Q: The target is dihydroorotate dehydrogenase: MKYRMVMYESNYIVVLVTVPNRDVGDEIARFLINDKLAACVNVINGLRSIYYWKGGVEEDNETLLIIKSRKDKLNDLIKSIRERHPYKVPEIIALPIIGGLTEYLEWINETLSRD

The starting antibody Fv is: VH: EVQLVESGGGLVQPGGSLRLSCAASGFSLSYYYMNWVRQAPGKGLEWVGEIESKKDGGTTHYAESVKGRFTISRDDSKNSLYLQMNSLKTEDTAVYYCARGRVYKIRRRSVANRNFPWGQGTTVTVSS VL: DIVMTQTPLSLSVTPGQPASISCKSSQSLVDDDGYTELNWVLQKPGQSPQRLIYEVSDRFSGVPDRFSGSGSGTDFTLKISRVEAEDVGVYYCMQYLGPLTFGQGTKLEIK

The two are predicted to dock like this:
Amino acid sequence: MKYRMVMYESNYIVVLVTVPNRDVGDEIARFLINDKLAACVNVINGLRSIYYWKGGVEEDNETLLIIKSRKDKLNDLIKSIRERHPYKVPEIIALPIIGGLTEYLEWINETLSRD
Amino acid sequence: EVQLVESGGGLVQPGGSLRLSCAASGFSLSYYYMNWVRQAPGKGLEWVGEIESKKDGGTTHYAESVKGRFTISRDDSKNSLYLQMNSLKTEDTAVYYCARGRVYKIRRRSVANRNFPWGQGTTVTVSS
Amino acid sequence: DIVMTQTPLSLSVTPGQPASISCKSSQSLVDDDGYTELNWVLQKPGQSPQRLIYEVSDRFSGVPDRFSGSGSGTDFTLKISRVEAEDVGVYYCMQYLGPLTFGQGTKLEIK
């Protein structure tokens, strides 16, 4: 794809994190913004989690964080989220942004590089 | 930003009473176990007691040295933790800290207890 | 109650030299999930305790990599590979498997 070739060199990522509730999500999100580890975090309530746990299928209501950042921030993101997350093994997974509105992606970079 | 700010310390005579407050910001106090920890002058850190998260029942637990004399409470609408100290003794002289413990028990998840934010402390002096 | 015993209680170290602090617990600090519930905190002169290490060996953000923790079960060690002037203070191990208990503290001074 033509836009994929142009945008593949960018280090922009989306990181997905599940948390038990909105207040935990807000705490983590505010820290990541203030510490310049994320440019934007969406906090989305109403997540139904269905998963296998200790011999059975389990279901919970959780909150989802959608974190916009750069690949070079990923290790610090994982470390900071893990030390603040109430789960021993939290869901923290990163996806590459293969393209997007140039002005928005530039804003991510400028926001993360601010003093 | 997570912050804990203690207040209410001061000079009090033996047998007196004093109430300490801990104002929390940047998180919902009701979700967390909260602790009081003290440090007598020139001494190490000593746990005073805890209050469980509201969701886990809000039960209090105390060190033997303060049991029956100290009461921990919370007011979740003010996002504040309290330590009521009665029948104070000279050995209760210390800097008192509040500290955030673990979040409420989450069914089907292993709960971490990694991030232990501390307050800056408030000084209690029990002296005649 | 889980008793935490630190040795030594006092250290005097030449700048740039290593330091090592031992902490022993009266019972295993391993929880039901296999995690070890031991933290290290530092209290600098005139300050409240600050977080250094959680779960035996994981440094909190902002803690220099010259600090390292190790150990298992009941025996734990905090090492400072090269002591600097800002490292002075009292180091405490602390367990959170049960009601919080602390070691007696190790006072670190510059020689």

A: The structures and binding outcomes here are computational predictions for each variant's interface, not measurements.

Q: Numbering each chain sequentially, with H: for heavy, L: for light and no prefix for the target, what happens to binding with H:A112->W + H:R114->D?

A: It is predicted to deteriorate. In CDR-H3, H:A112 makes a backbone hydrogen bond with P86, while H:R114 bonds to the backbones of R82 and K88 and rests against E83. The variant cannot be placed reliably, so crowding by tryptophan and loss of arginine's bonds are only possible causes.

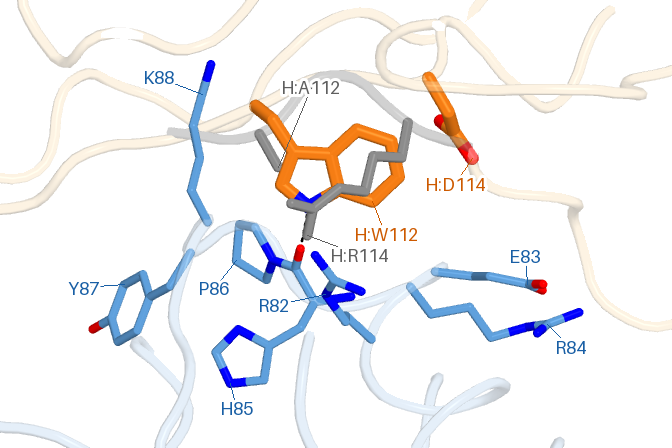
H:A112->W + H:R114->D beside the target's R82 to K88, with old side chains gray, new ones orange and target residues blue. These views use one predicted model apiece and draw its polar contacts as dashes; a bond that most other predictions lack is treated as absent in the text.

Q: Could H:R109->G give a tighter hold?

A: No, the predicted hold stays similar. H:R109 lies against Y51 and Y87, hydrogen-bonds to Y51 and forms a salt bridge with E62. The glycine design's pose is uncertain, and the contacts don't explain why removing that side chain is tolerated.

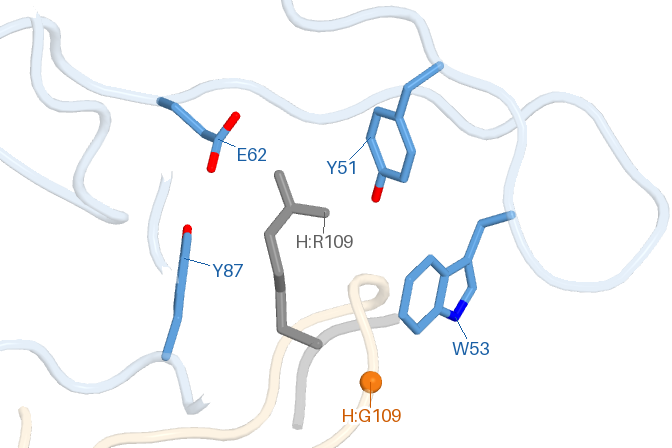
H:R109->G with Y51, W53, E62 and Y87.

Q: Is the H:R114->S design predicted to be the better binder?

A: No, it is predicted worse, with no dependable pose. Despite sitting near the positive R82, arginine seems useful here, perhaps because it reaches backbone groups that serine and aspartate cannot.

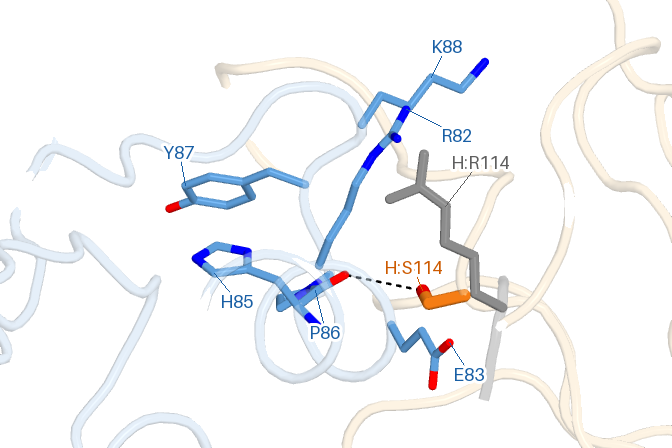
H:R114->S near R82, E83 and K88.

Q: I only have budget for designs that improve binding. Does L:F60->Q qualify?

A: It doesn't; predicted binding goes down. L:F60, in CDR-L2, only grazes K79 and E83, and glutamine's placement is unclear. Such faint contacts don't explain the loss, though the ring may support its own loop.

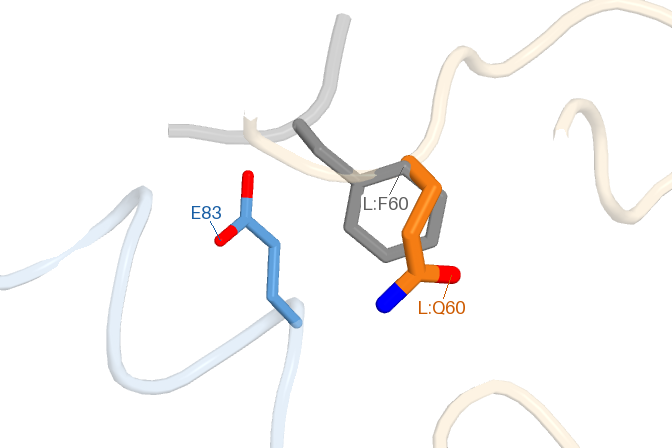
L:F60->Q beside E83.

Q: Is L:Y35->D + L:Y54->N deleterious to binding?

A: Yes, it is predicted to be. L:Y35 in CDR-L1 leans on K88, and the framework's L:Y54 hydrogen-bonds to R82 and touches E83. Shorter side chains may forfeit that packing, but the new geometry is unresolved and neither edit is isolated.

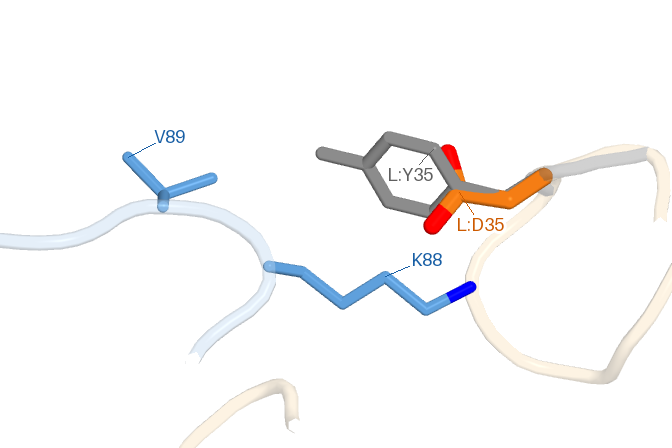
L:Y35->D laid onto the earlier design's pose, near K88 and V89.

Q: What happens when the binder carries H:R108->G?

A: Binding is expected to improve, and this design replaces the start as the current lead. H:R108 forms a salt bridge with E58. With glycine there, neighbouring H:R107 takes over that bridge, and H:G108 hydrogen-bonds to Y51 through its backbone. Glycine's flexibility plausibly lets CDR-H3 settle against these target strands.

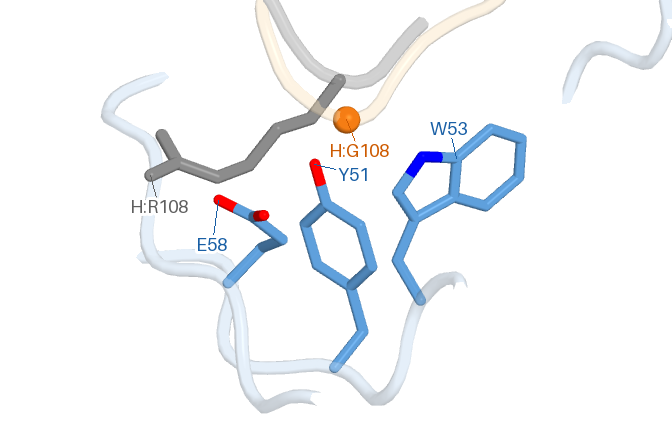
H:R108->G with Y51, W53 and E58.

Q: Could L:D33->E + L:D58->Y tighten the hold?

A: No, the modelled hold is about the same, so neither edit is kept. L:E33 preserves aspartate's salt bridge with K54 and adds packing, while L:Y58 trades a bridge with R82 for packing. Elsewhere, L:E55 gains a bridge to K88 and L:Y54 loses its bond to R82. The gains and losses may cancel.

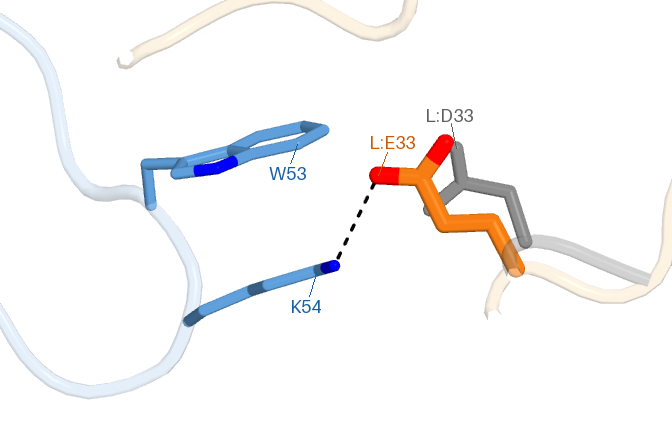
L:D33->E near W53 and K54.

Q: Is H:R109->V + L:R59->S predicted to bind better?

A: No, it is predicted worse. Valine keeps arginine's contact with Y87 but not with Y51 or E62, and H:G108 loses its bond to Y51. L:S59 retains the backbone bond to K79, and L:E55 gains a bridge to K88. The CDR-H3 losses may be responsible, but glycine at H:109 is tolerated in the starting design, and the light-chain edit could contribute.

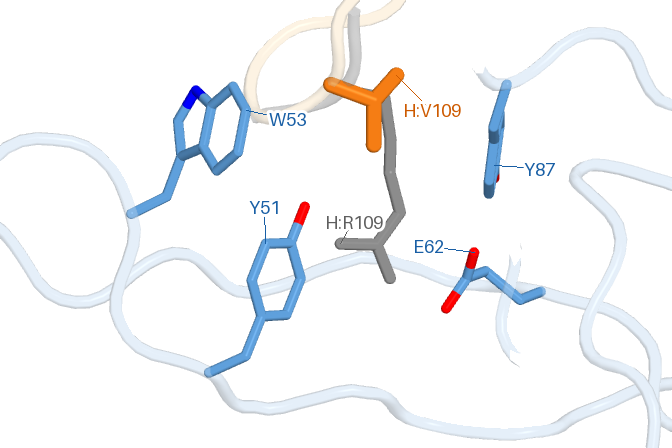
H:R109->V among Y51, W53, E62 and Y87.

Q: Does H:G108->F + H:S110->Q earn a place in my budget?

A: It doesn't; expected binding falls. In the current lead, both positions use their backbones, H:G108 bonding to Y51 and H:S110 to the backbone of K88. Bulkier residues might obstruct that close approach, though there is no trustworthy pose to show it.

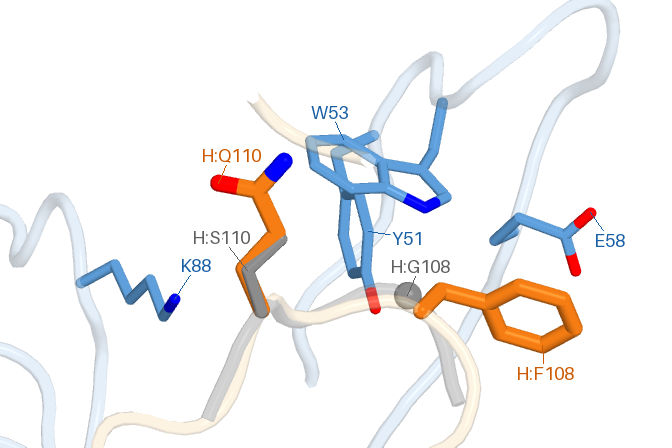
H:G108->F + H:S110->Q with Y51, W53, E58 and K88.

Q: Is L:D58->Y + L:F60->D deleterious?

A: Yes, predicted binding is far worse. L:D58 pairs with R82 and L:F60 now rests on E83; where their replacements sit is uncertain. Aspartate could repel E83, and losing the ring would fit the glutamine result too. L:D58->Y is tolerated in its earlier pairing, but neither edit is tested alone.

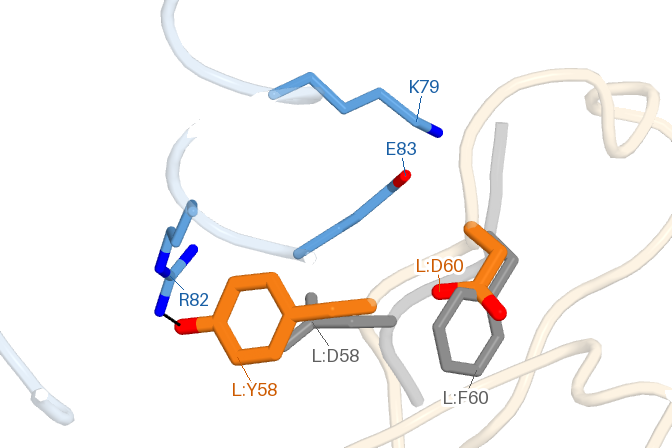
L:D58->Y + L:F60->D near K79, R82 and E83.

Q: How does binding respond to H:V103->F?

A: It is predicted to improve, and the edit joins H:R108->G in the current lead. Valine at this CDR-H3 position touches only P86, whereas phenylalanine also reaches P20 and V24. The larger ring likely covers this hydrophobic patch more fully. Nearby, a hydrogen bond to D23 passes from H:S28 to H:Y31.

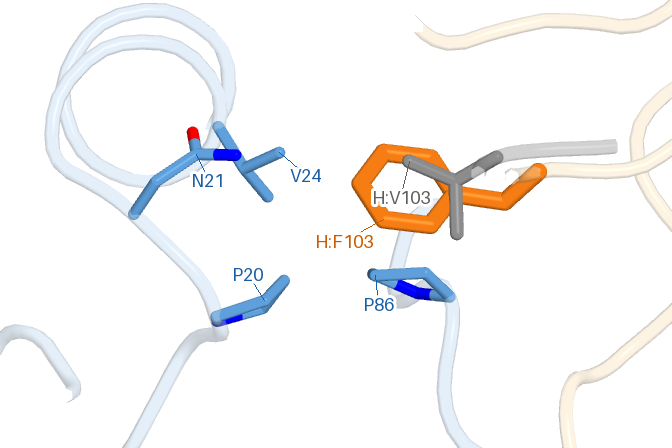
H:V103->F with P20, N21, V24 and P86.

Q: Could H:S28->R give a firmer grip?

A: No, the computed grip stays similar, so serine remains. It only brushes D23 from CDR-H1, while arginine adds packing and a salt bridge there. The cost of desolvating and ordering a long, charged side chain may offset that gain.

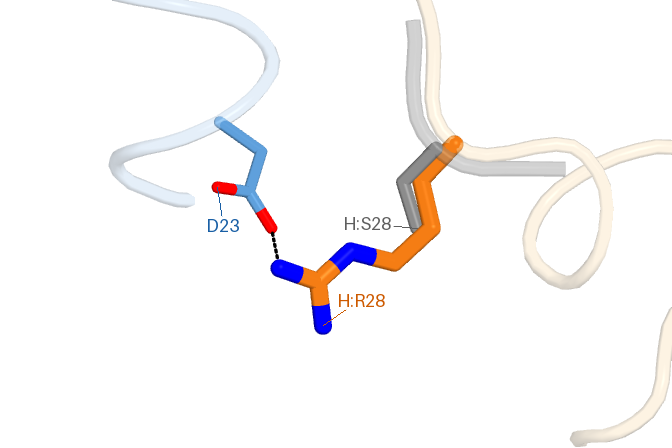
H:S28->R beside D23.

Q: Is L:E55->Q predicted to make a better binder?

A: No, it is predicted comparable and is not carried forward. This CDR-L2 residue's salt bridge with R82 becomes a hydrogen bond, and L:D33 gains a bridge to K88. With other acidic residues nearby, a neutral polar partner appears sufficient.

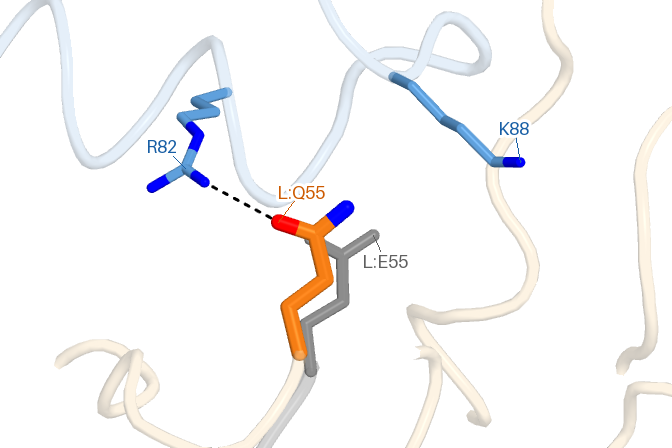
L:E55->Q with R82 and K88.

Q: Does H:Y31->N + H:N115->Y qualify for my budget?

A: It qualifies; predicted binding goes up, making this the current lead. In CDR-H1, H:N31 keeps tyrosine's hydrogen bond to D23 and swaps its packing for a bond to N21. In CDR-H3, H:Y115 lies against R84, which asparagine scarcely reaches. H:S28 also regains its bond to D23, and L:D33 bridges to K88. An amide may suit the polar patch and a ring arginine's flat end, but the credit cannot be divided.

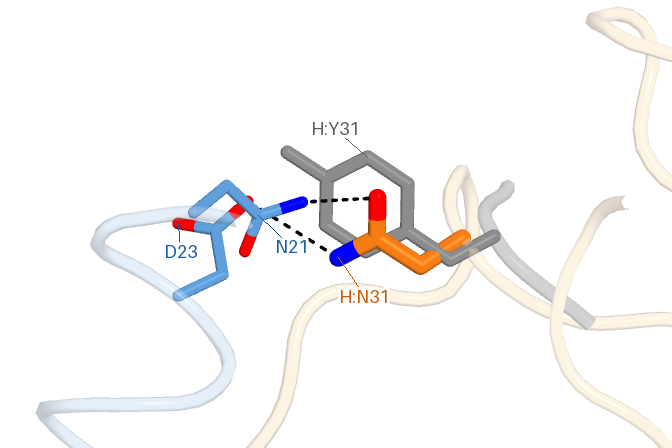
H:Y31->N beside N21 and D23.

Q: Which design is best overall?

A: The one carrying H:Y31->N + H:V103->F + H:R108->G + H:N115->Y. It is predicted to bind far better than the start, with a confidently modelled interface: VH: EVQLVESGGGLVQPGGSLRLSCAASGFSLSNYYMNWVRQAPGKGLEWVGEIESKKDGGTTHYAESVKGRFTISRDDSKNSLYLQMNSLKTEDTAVYYCARGRFYKIRGRSVANRYFPWGQGTTVTVSS VL: DIVMTQTPLSLSVTPGQPASISCKSSQSLVDDDGYTELNWVLQKPGQSPQRLIYEVSDRFSGVPDRFSGSGSGTDFTLKISRVEAEDVGVYYCMQYLGPLTFGQGTKLEIK

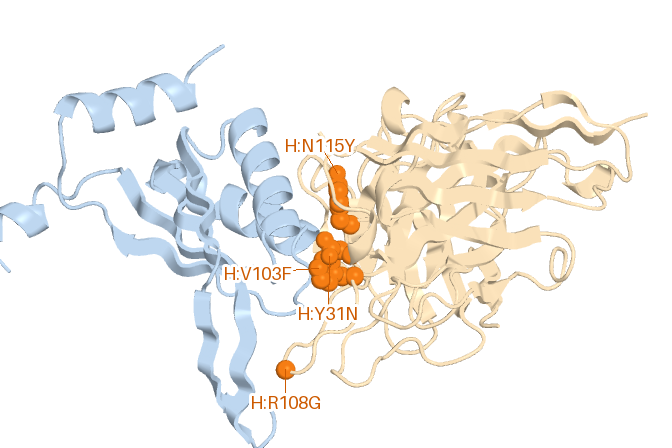
The whole final complex, with the target pale blue, the binder pale orange and side chains that differ from the start as orange spheres.

Q: What does this target want from a binder?

A: The predictions favor a CDR-H3 with an aromatic ring at H:103 over P20, V24 and P86, glycine at H:108 beside Y51, and arginine at H:114 reaching the target's backbone. Small residues at H:110 and H:112, asparagine at H:31 and tyrosines at H:115, L:35 and L:54 also look suitable, though only on evidence from paired edits. Around them, heavy-chain arginines meet E27, E58 and E62, while light-chain acidic residues meet K54, R82 and K88.

The predictions argue against shortening H:R114, making L:F60 polar, or adding bulk where the CDR-H3 backbone meets the target. An extra salt bridge, as at H:28, need not bring any predicted gain.